Mutating a minibinder against a Zhouia amylolytica protein

The target is a putative pterin-4-alpha-carbinolamine dehydratase from Zhouia amylolytica.

Target sequence: MSILSEDLIKIKLQELEYWDYIDGALHTSLDFKSFRDAFAMMTRIAFEAEAQNHHPDWSNVYNNLSIKLFTHDAGGVTEKDIKMATSIENIIKGE

Starting binder sequence: MSASSFKRDVRAMAEEAGLEGLSPEEQKLIIWREKQAVIASGEKLSFEEMYAAIVERARRAAQ

Predicted structure:
């Protein structure tokens, strides 16, 4: 599993609407209309994380869901993180 | 289900906070940090209130 360079990460993130590269990891921070909506989104993401066996470092405070993707075994951002970010993007756009 | 996002809002927030003189990366990092501070406060804010709080904090931080 290869760590992606910052330049390559930025290129890959050009195709994504929600993700930034911040402090060595992929980040998104989403605000929903309600706690219920934030929690429902987390549930949908959780099923996808389990299917990919790649789980986010995330937090929810009220209507905010902040998600960090990073590959701990590699010590950096890898294709697994990009794949998961892309999947999350599709979940967000679909609902 | 609609949501607002940091990435979609960051450029507008930076402009409203008066950060146009800084590089895009500097603008992003400042707005990111200020958003995290508002979230950490635990205050229950609407979309508009969250946006305004971040801009106000970023404006003060730029001084």
């Amino acid at each position: 599993m290869s760590i992606l360079s910052e330049d390559l990460i930025k290129i890959k993130l050009q195709e994504l609407e929600y993700w930034d590269y911040i402090d060595g990891a992929l980040h998104t921070s989403l605000d929903f209309k309600s706690f219920r909506d934030a929690f429902a989104m987390m549930t949908r993401i959780a099923f996808e994380a389990e299917a990919q066996n790649h789980h986010p470092d995330w937090s929810n405070v009220y209507n905010n869901l902040s998600i960090k993707l990073f590959t701990h075994d590699a010590g950096g951002v890898t294709e697994k993180d990009i794949k998961m970010a892309t999947s999350i993007e599709n979940i967000i756009k679909g609902e | 289900m609609s949501a607002s996002s940091f990435k979609r809002d960051v450029r507008a927030m930076a402009e409203e906070a008066g950060l146009e003189g800084l590089s895009p990366e500097e603008q992003k990092l400042i707005i990111w940090r200020e958003k995290q501070a508002v979230i950490a406060s635990g205050e229950k804010l609407s979309f508009e209130e969250m946006y305004a709080a971040i801009v106000e904090r970023a404006r003060r931080a730029a001084q």

All structures and binding effects here are computed, not measured.

What happens with binder mutations Glu25→Thr and Lys28→Arg? In helix 2, Glu25 grazes target Tyr21, while Lys28 forms a salt bridge with target Asp20 and hydrogen-bonds to Tyr21's backbone.

Result: Predicted affinity is far lower, so the starting sequence remains the working design. Thr25 has no lasting contact and Arg28 only brushes Asp20. Arginine's broader tip may fit poorly here, though either mutation could be responsible.

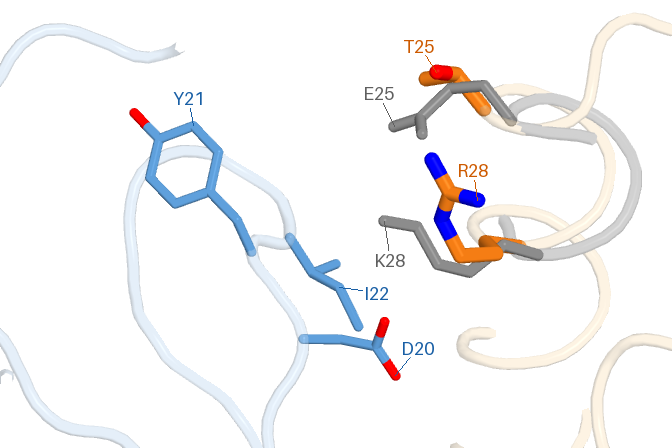
Lys28→Arg and Glu25→Thr, with old side chains gray, new ones orange, and target Asp20, Tyr21 and Ile22 blue. These views use one predicted model apiece and draw its polar contacts as dashes; a bond that most other predictions lack is treated as absent in the text.

What about Met1→Gln with Lys28→Phe? The binder's N-terminal Met1 rests against target Phe32, Asp37, Met41 and Glu95, and Lys28 pairs with target Asp20.

Result: Computed binding goes down. Gln1 makes only a backbone hydrogen bond to target Ile92, while Phe28 lies against target Asp20 and Ile22. Losing methionine's packing or lysine's polar bonds could explain the drop.

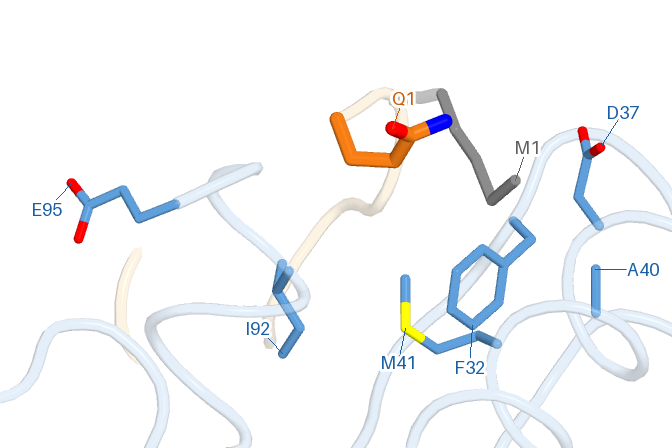
Met1→Gln near target Phe32, Asp37, Met41, Ile92 and Glu95.

How do Glu25→Val and Leu45→Phe fare? Binder Glu25 skims target Tyr21, and loop residue Leu45 hydrogen-bonds through its backbone to target Asn63.

Result: The mutant is inferior by the score. Phe45 keeps the backbone bond, but Val25 makes no stable contact. Binder Lys28 loses its bond to Tyr21, a possible indirect cost.

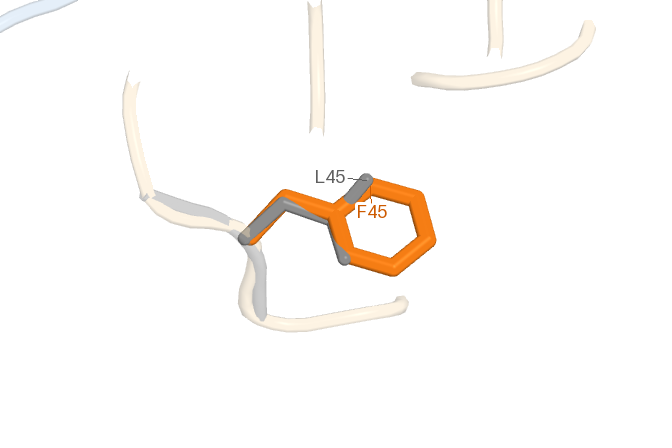
Leu45→Phe, with no target residue close enough to draw.

What does Ser4→Gln do? Ser4, in the binder's opening loop, shares a backbone-to-backbone hydrogen bond with target Asp31.

Result: Predicted affinity is essentially unchanged, and the working design keeps serine. Gln4 makes the same bond, which presumably depends little on the side chain.

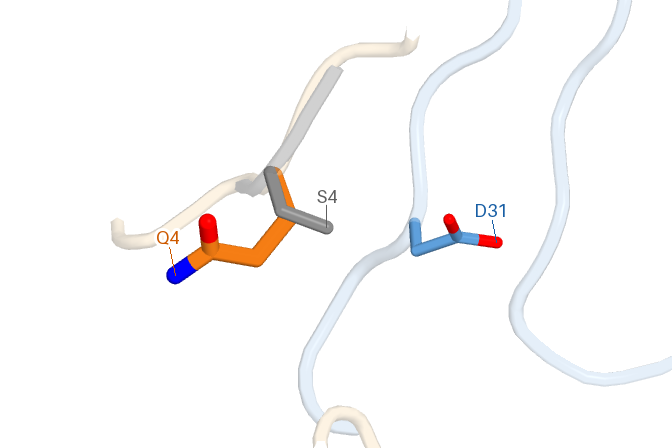
Ser4→Gln beside target Asp31.

What follows from Arg8→Leu with Lys44→Arg? Arg8, in binder helix 1, lies against target Tyr18 and hydrogen-bonds to it, while loop residue Lys44 touches target Tyr62.

Result: The predicted effect is strongly negative, and the binder cannot be placed reliably. Leucine's side chain cannot hydrogen-bond, which may matter, but the two mutations are not tested separately.

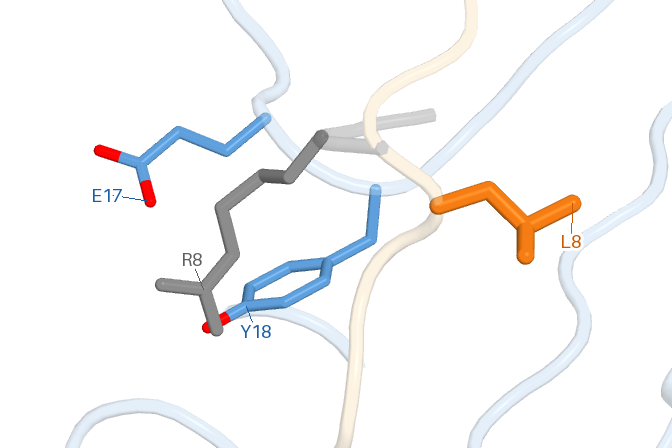
Arg8→Leu laid onto the working design's pose, with target Glu17 and Tyr18.

And Ala3→Gly? Ala3, in the binder's opening loop, sits against target Phe32.

Result: Computed binding goes up, and Gly3 enters the working design. It only grazes target Asp31, but binder Ser2 now meets target Lys33, and binder Lys28 meets target Ile22. Glycine's flexibility may let the loop settle more comfortably.

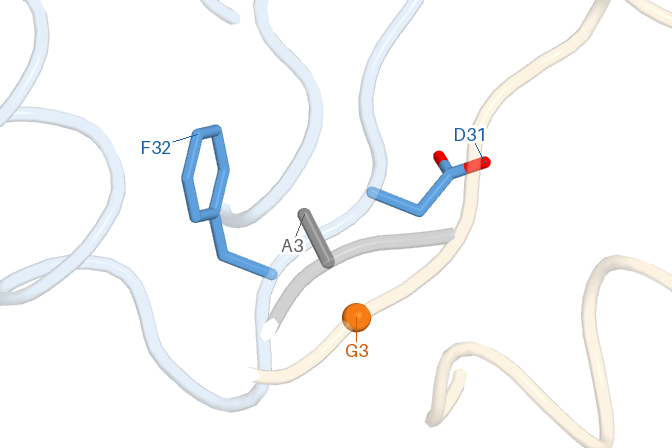
Ala3→Gly with target Asp31 and Phe32.

How does Phe6→Tyr compare? In binder helix 1, Phe6 leans on target Asp20 and pairs backbones with target Ser29.

Result: It is predicted to diminish binding sharply. Tyr6 touches Ser29 but loses both earlier interactions, and binder Lys28 lets go of target Tyr21 and Ile22. The added hydroxyl may lack room and shift the binder.

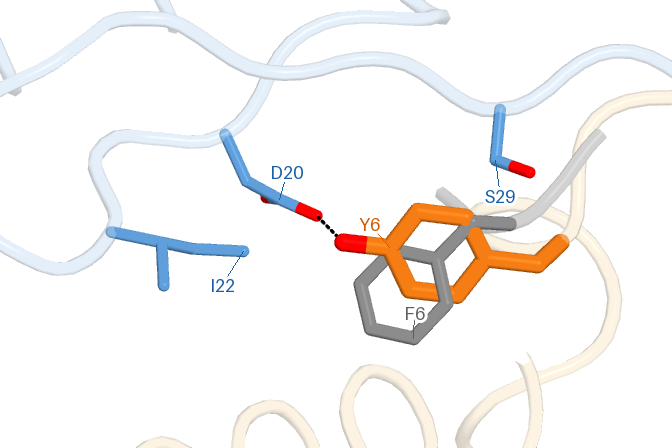
Phe6→Tyr among target Asp20, Ile22 and Ser29.

What comes of Lys7→Ile? Lys7, in binder helix 1, hydrogen-bonds to the backbones of target Leu13, Leu16 and Trp19 and lies along target Tyr18, Trp19 and Asp20.

Result: Predicted affinity is much lower, and no dependable bound arrangement emerges. Lysine's amine can donate to several carbonyl oxygens at once, so short, nonpolar isoleucine probably removes an anchor.

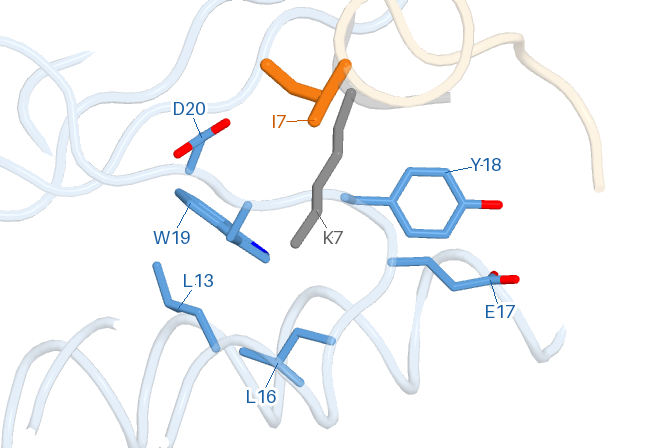
Lys7→Ile with target Leu13 and Leu16 through Asp20.

What if Ser2→Gln accompanies Phe47→Val? Binder Ser2, in the opening loop, and Phe47, in helix 3, both touch target Lys33.

Result: The pair is predicted to boost binding, and both join Gly3 in the working design. Gln2 stays against Lys33, while Val47 meets target Asp31. A smaller side chain at 47 may suit this charged patch, but neither mutation can be credited alone.

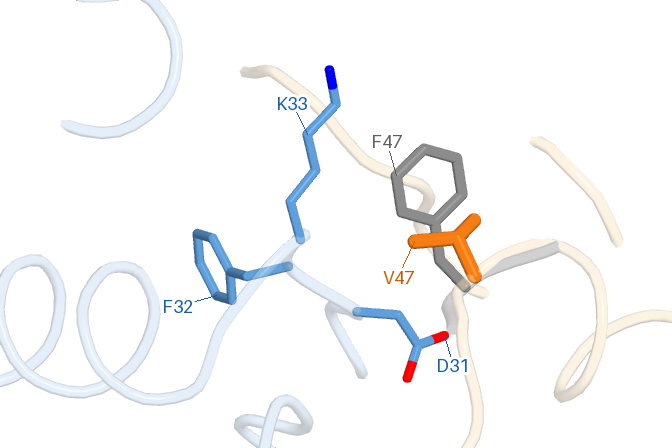
Phe47→Val near target Asp31, Phe32 and Lys33.

What about Gly42→Leu with Met50→Phe? Binder loop residue Gly42 brushes target Val61, and Met50, in helix 3, just reaches target Asp31.

Result: The mutant is far inferior by the score, and its placement is uncertain. Added bulk might disturb the loop or helix, but these faint contacts do not explain the loss.

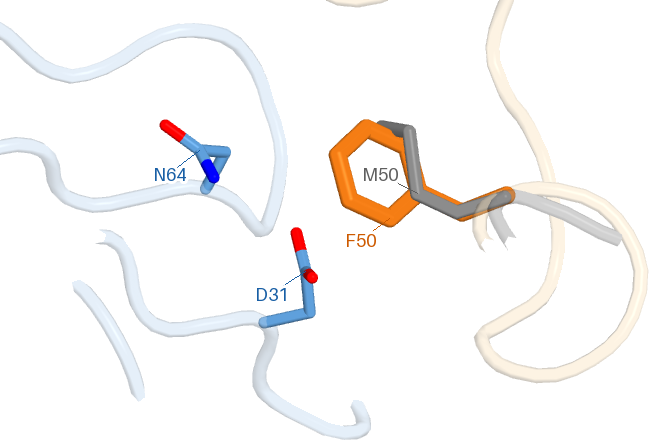
Met50→Phe laid onto the working design's pose, with target Asp31 and Asn64.

How does the binder respond to Glu25→Arg and Leu45→Met? Glu25 lightly touches target Lys10 and Tyr21, and Leu45's backbone bonds to target Asn63.

Result: The predicted effect is negative, although Arg25 gains a salt bridge with target Glu6 and Met45 keeps the backbone bond. Binder Lys28 again loses its bond to Tyr21, which may outweigh the new charge pair.

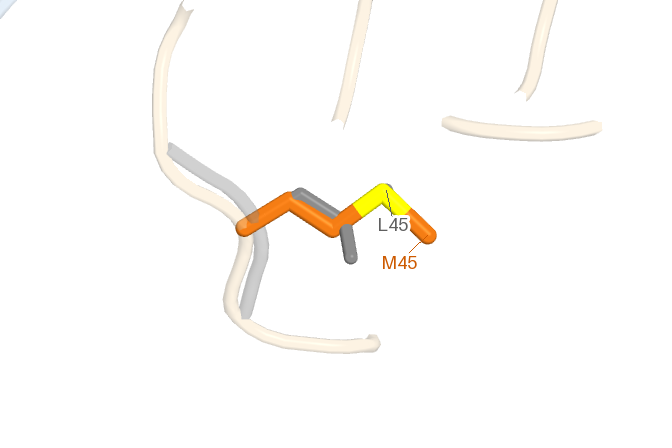
Leu45→Met, with no target residue near enough to show.

What does Ser5→Gln change? Ser5, in the loop just before binder helix 1, rests on target Tyr18.

Result: Computed binding goes down steeply. Gln5 keeps that contact, reaches target Leu30 and hydrogen-bonds to the backbone of target Glu17. These gains do not account for the drop; perhaps the longer side chain crowds the site.

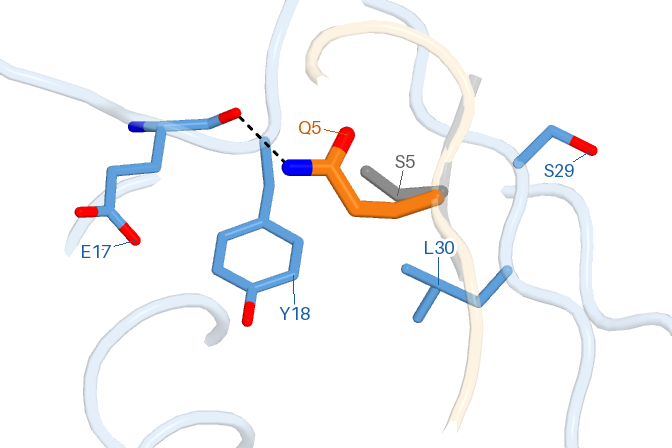
Ser5→Gln with target Glu17, Tyr18, Ser29 and Leu30.

What happens when Lys7→Glu joins Leu45→Phe? Binder Lys7 bonds to the target backbone at Leu13, Leu16 and Trp19, and Leu45 to target Asn63.

Result: Predicted affinity is far lower. Phe45 retains its backbone bond, but Glu7 loses lysine's bonds and brings negative charge near target Asp20. Repulsion probably contributes, though Phe45 may share the blame.

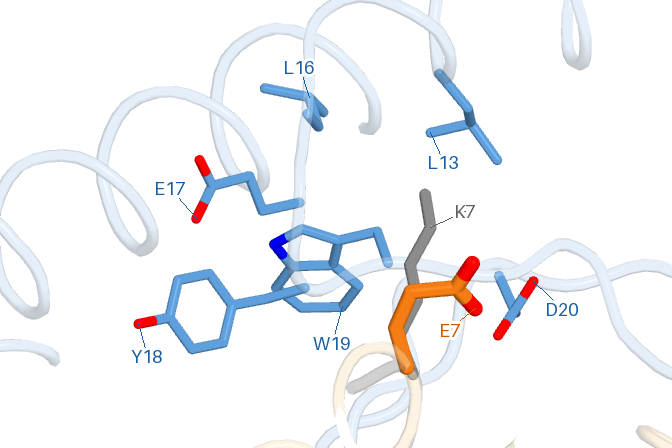
Lys7→Glu with target Leu13 and Leu16 through Asp20.

And Ser4→Asn with Lys7→Tyr? Binder Ser4 pairs backbones with target Asp31, while Lys7 bonds to target Leu13, Leu16 and Trp19.

Result: This is predicted to diminish binding greatly. Asn4 keeps its backbone bond, while Tyr7 lies against target Trp19 and Asp20 without lysine's hydrogen bonds. Since position 4 tolerates glutamine, Tyr7 is the likelier cause.

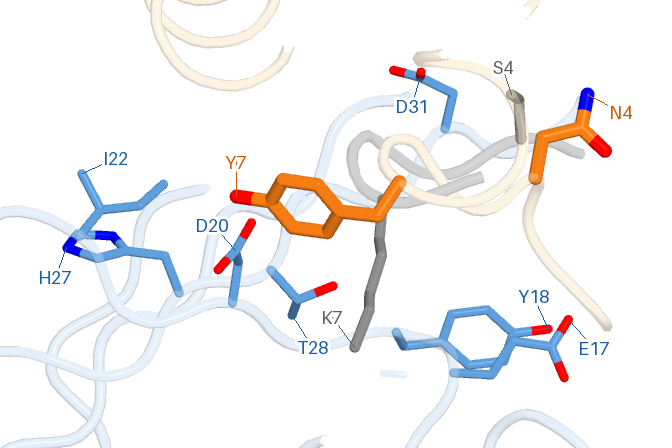
Lys7→Tyr and Ser4→Asn, with target residues including Tyr18, Asp20 and Asp31.

How do Lys28→Phe and Lys44→Val fare together? Binder Lys28 now touches target Asp20 and Ile22 and bonds to target Tyr21, while Lys44 leans on target Tyr62.

Result: The mutant is greatly inferior by the score, with no trustworthy model of the complex. Removing two positive charges may reduce attraction to this acidic target, though their separate effects are unknown.

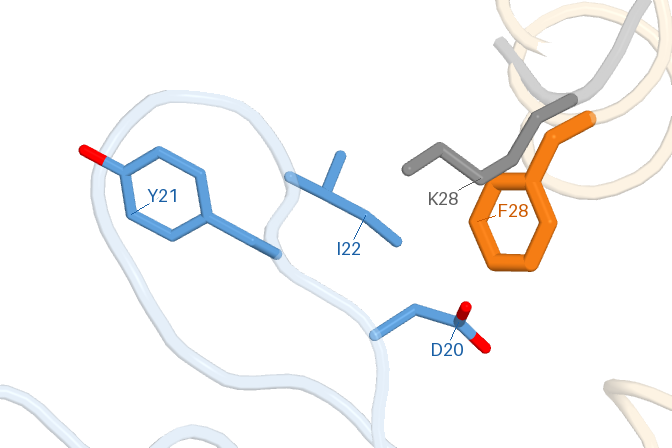
Lys28→Phe beside target Asp20, Tyr21 and Ile22.

What is the effect of Phe6→Trp? Binder Phe6 contacts target Asp20 and shares a backbone hydrogen bond with target Ser29.

Result: Computed binding falls a long way. Trp6 hydrogen-bonds to target Glu17 and Asp20 instead of Ser29, and binder Lys7 loses its hold on target Tyr18 and Trp19. As with tyrosine, a larger side chain seems to displace other contacts.

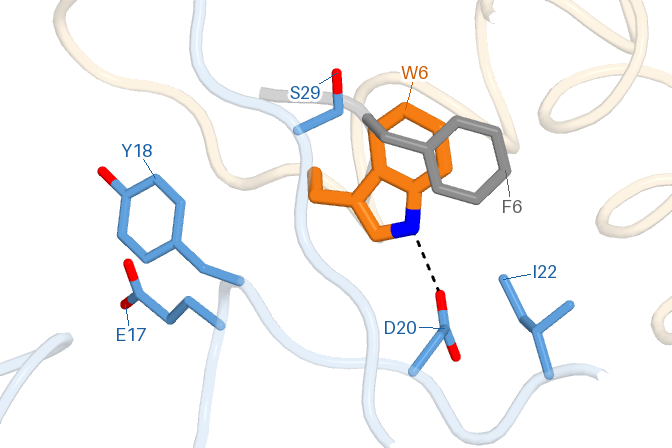
Phe6→Trp among target Glu17, Tyr18, Asp20, Ile22 and Ser29.

What do Ser5→Thr and Glu25→Asp bring? Binder Ser5 sits against target Tyr18, and Glu25 grazes target Lys10 and Tyr21.

Result: The predicted effect is strongly negative. Thr5 adds contact with target Leu30, Asp25 skims only Lys10, and binder Lys28 loses its Tyr21 bond. Crowding at position 5, the lost bond, or both could be responsible.

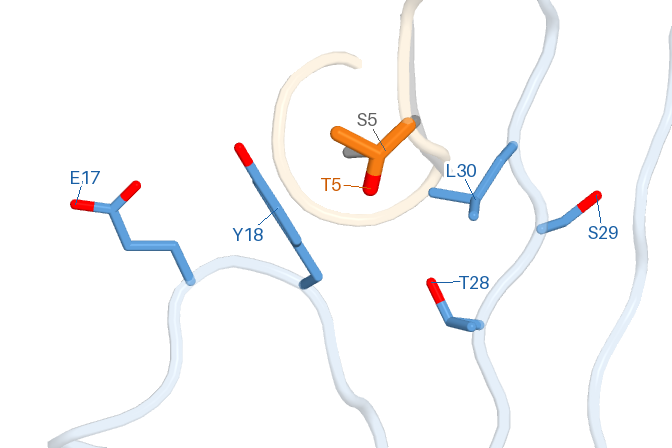
Ser5→Thr with target Glu17, Tyr18 and Thr28 through Leu30.

The best design overall carries Ser2→Gln, Ala3→Gly and Phe47→Val. Its predicted affinity is far higher than the starting binder's, and its interface is modelled with confidence.

Final binder sequence: MQGSSFKRDVRAMAEEAGLEGLSPEEQKLIIWREKQAVIASGEKLSVEEMYAAIVERARRAAQ

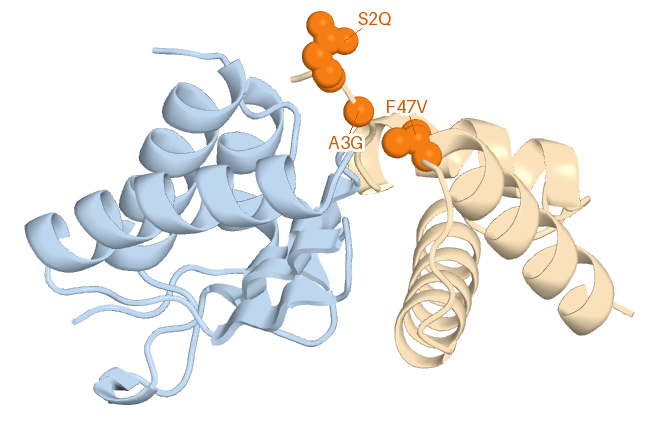
The final complex, with the target pale blue, the binder pale orange and side chains that differ from the start as orange spheres.

What does this target want from a binder? The predictions favor lysine at binder position 7, donating hydrogen bonds to the target backbone at Leu13, Leu16 and Trp19. Beside it they favor phenylalanine at 6 over larger aromatics, and a small serine at 5 against target Tyr18. They also appear to favor Lys28, bonded to target Tyr21, together with Glu25: every mutant replacing Glu25 loses that bond, though each carries a second mutation.

In the modelled complex, binder Trp32 covers target Ile22, His27 and Ser29, binder Lys35 bonds to target Ser29 and Asp31, and binder Ile39 meets target Val61 and Asn64, but these three positions are untested. Binder positions 4 and 45 contribute backbone hydrogen bonds. Near target Asp31 and Lys33, the predictions favor glycine at 3 and the combination of Gln2 and Val47. They disfavor nonpolar, aromatic or acidic replacements for Lys7, extra bulk at 5 or 6, and new contacts gained at the expense of existing hydrogen bonds to the target's backbone.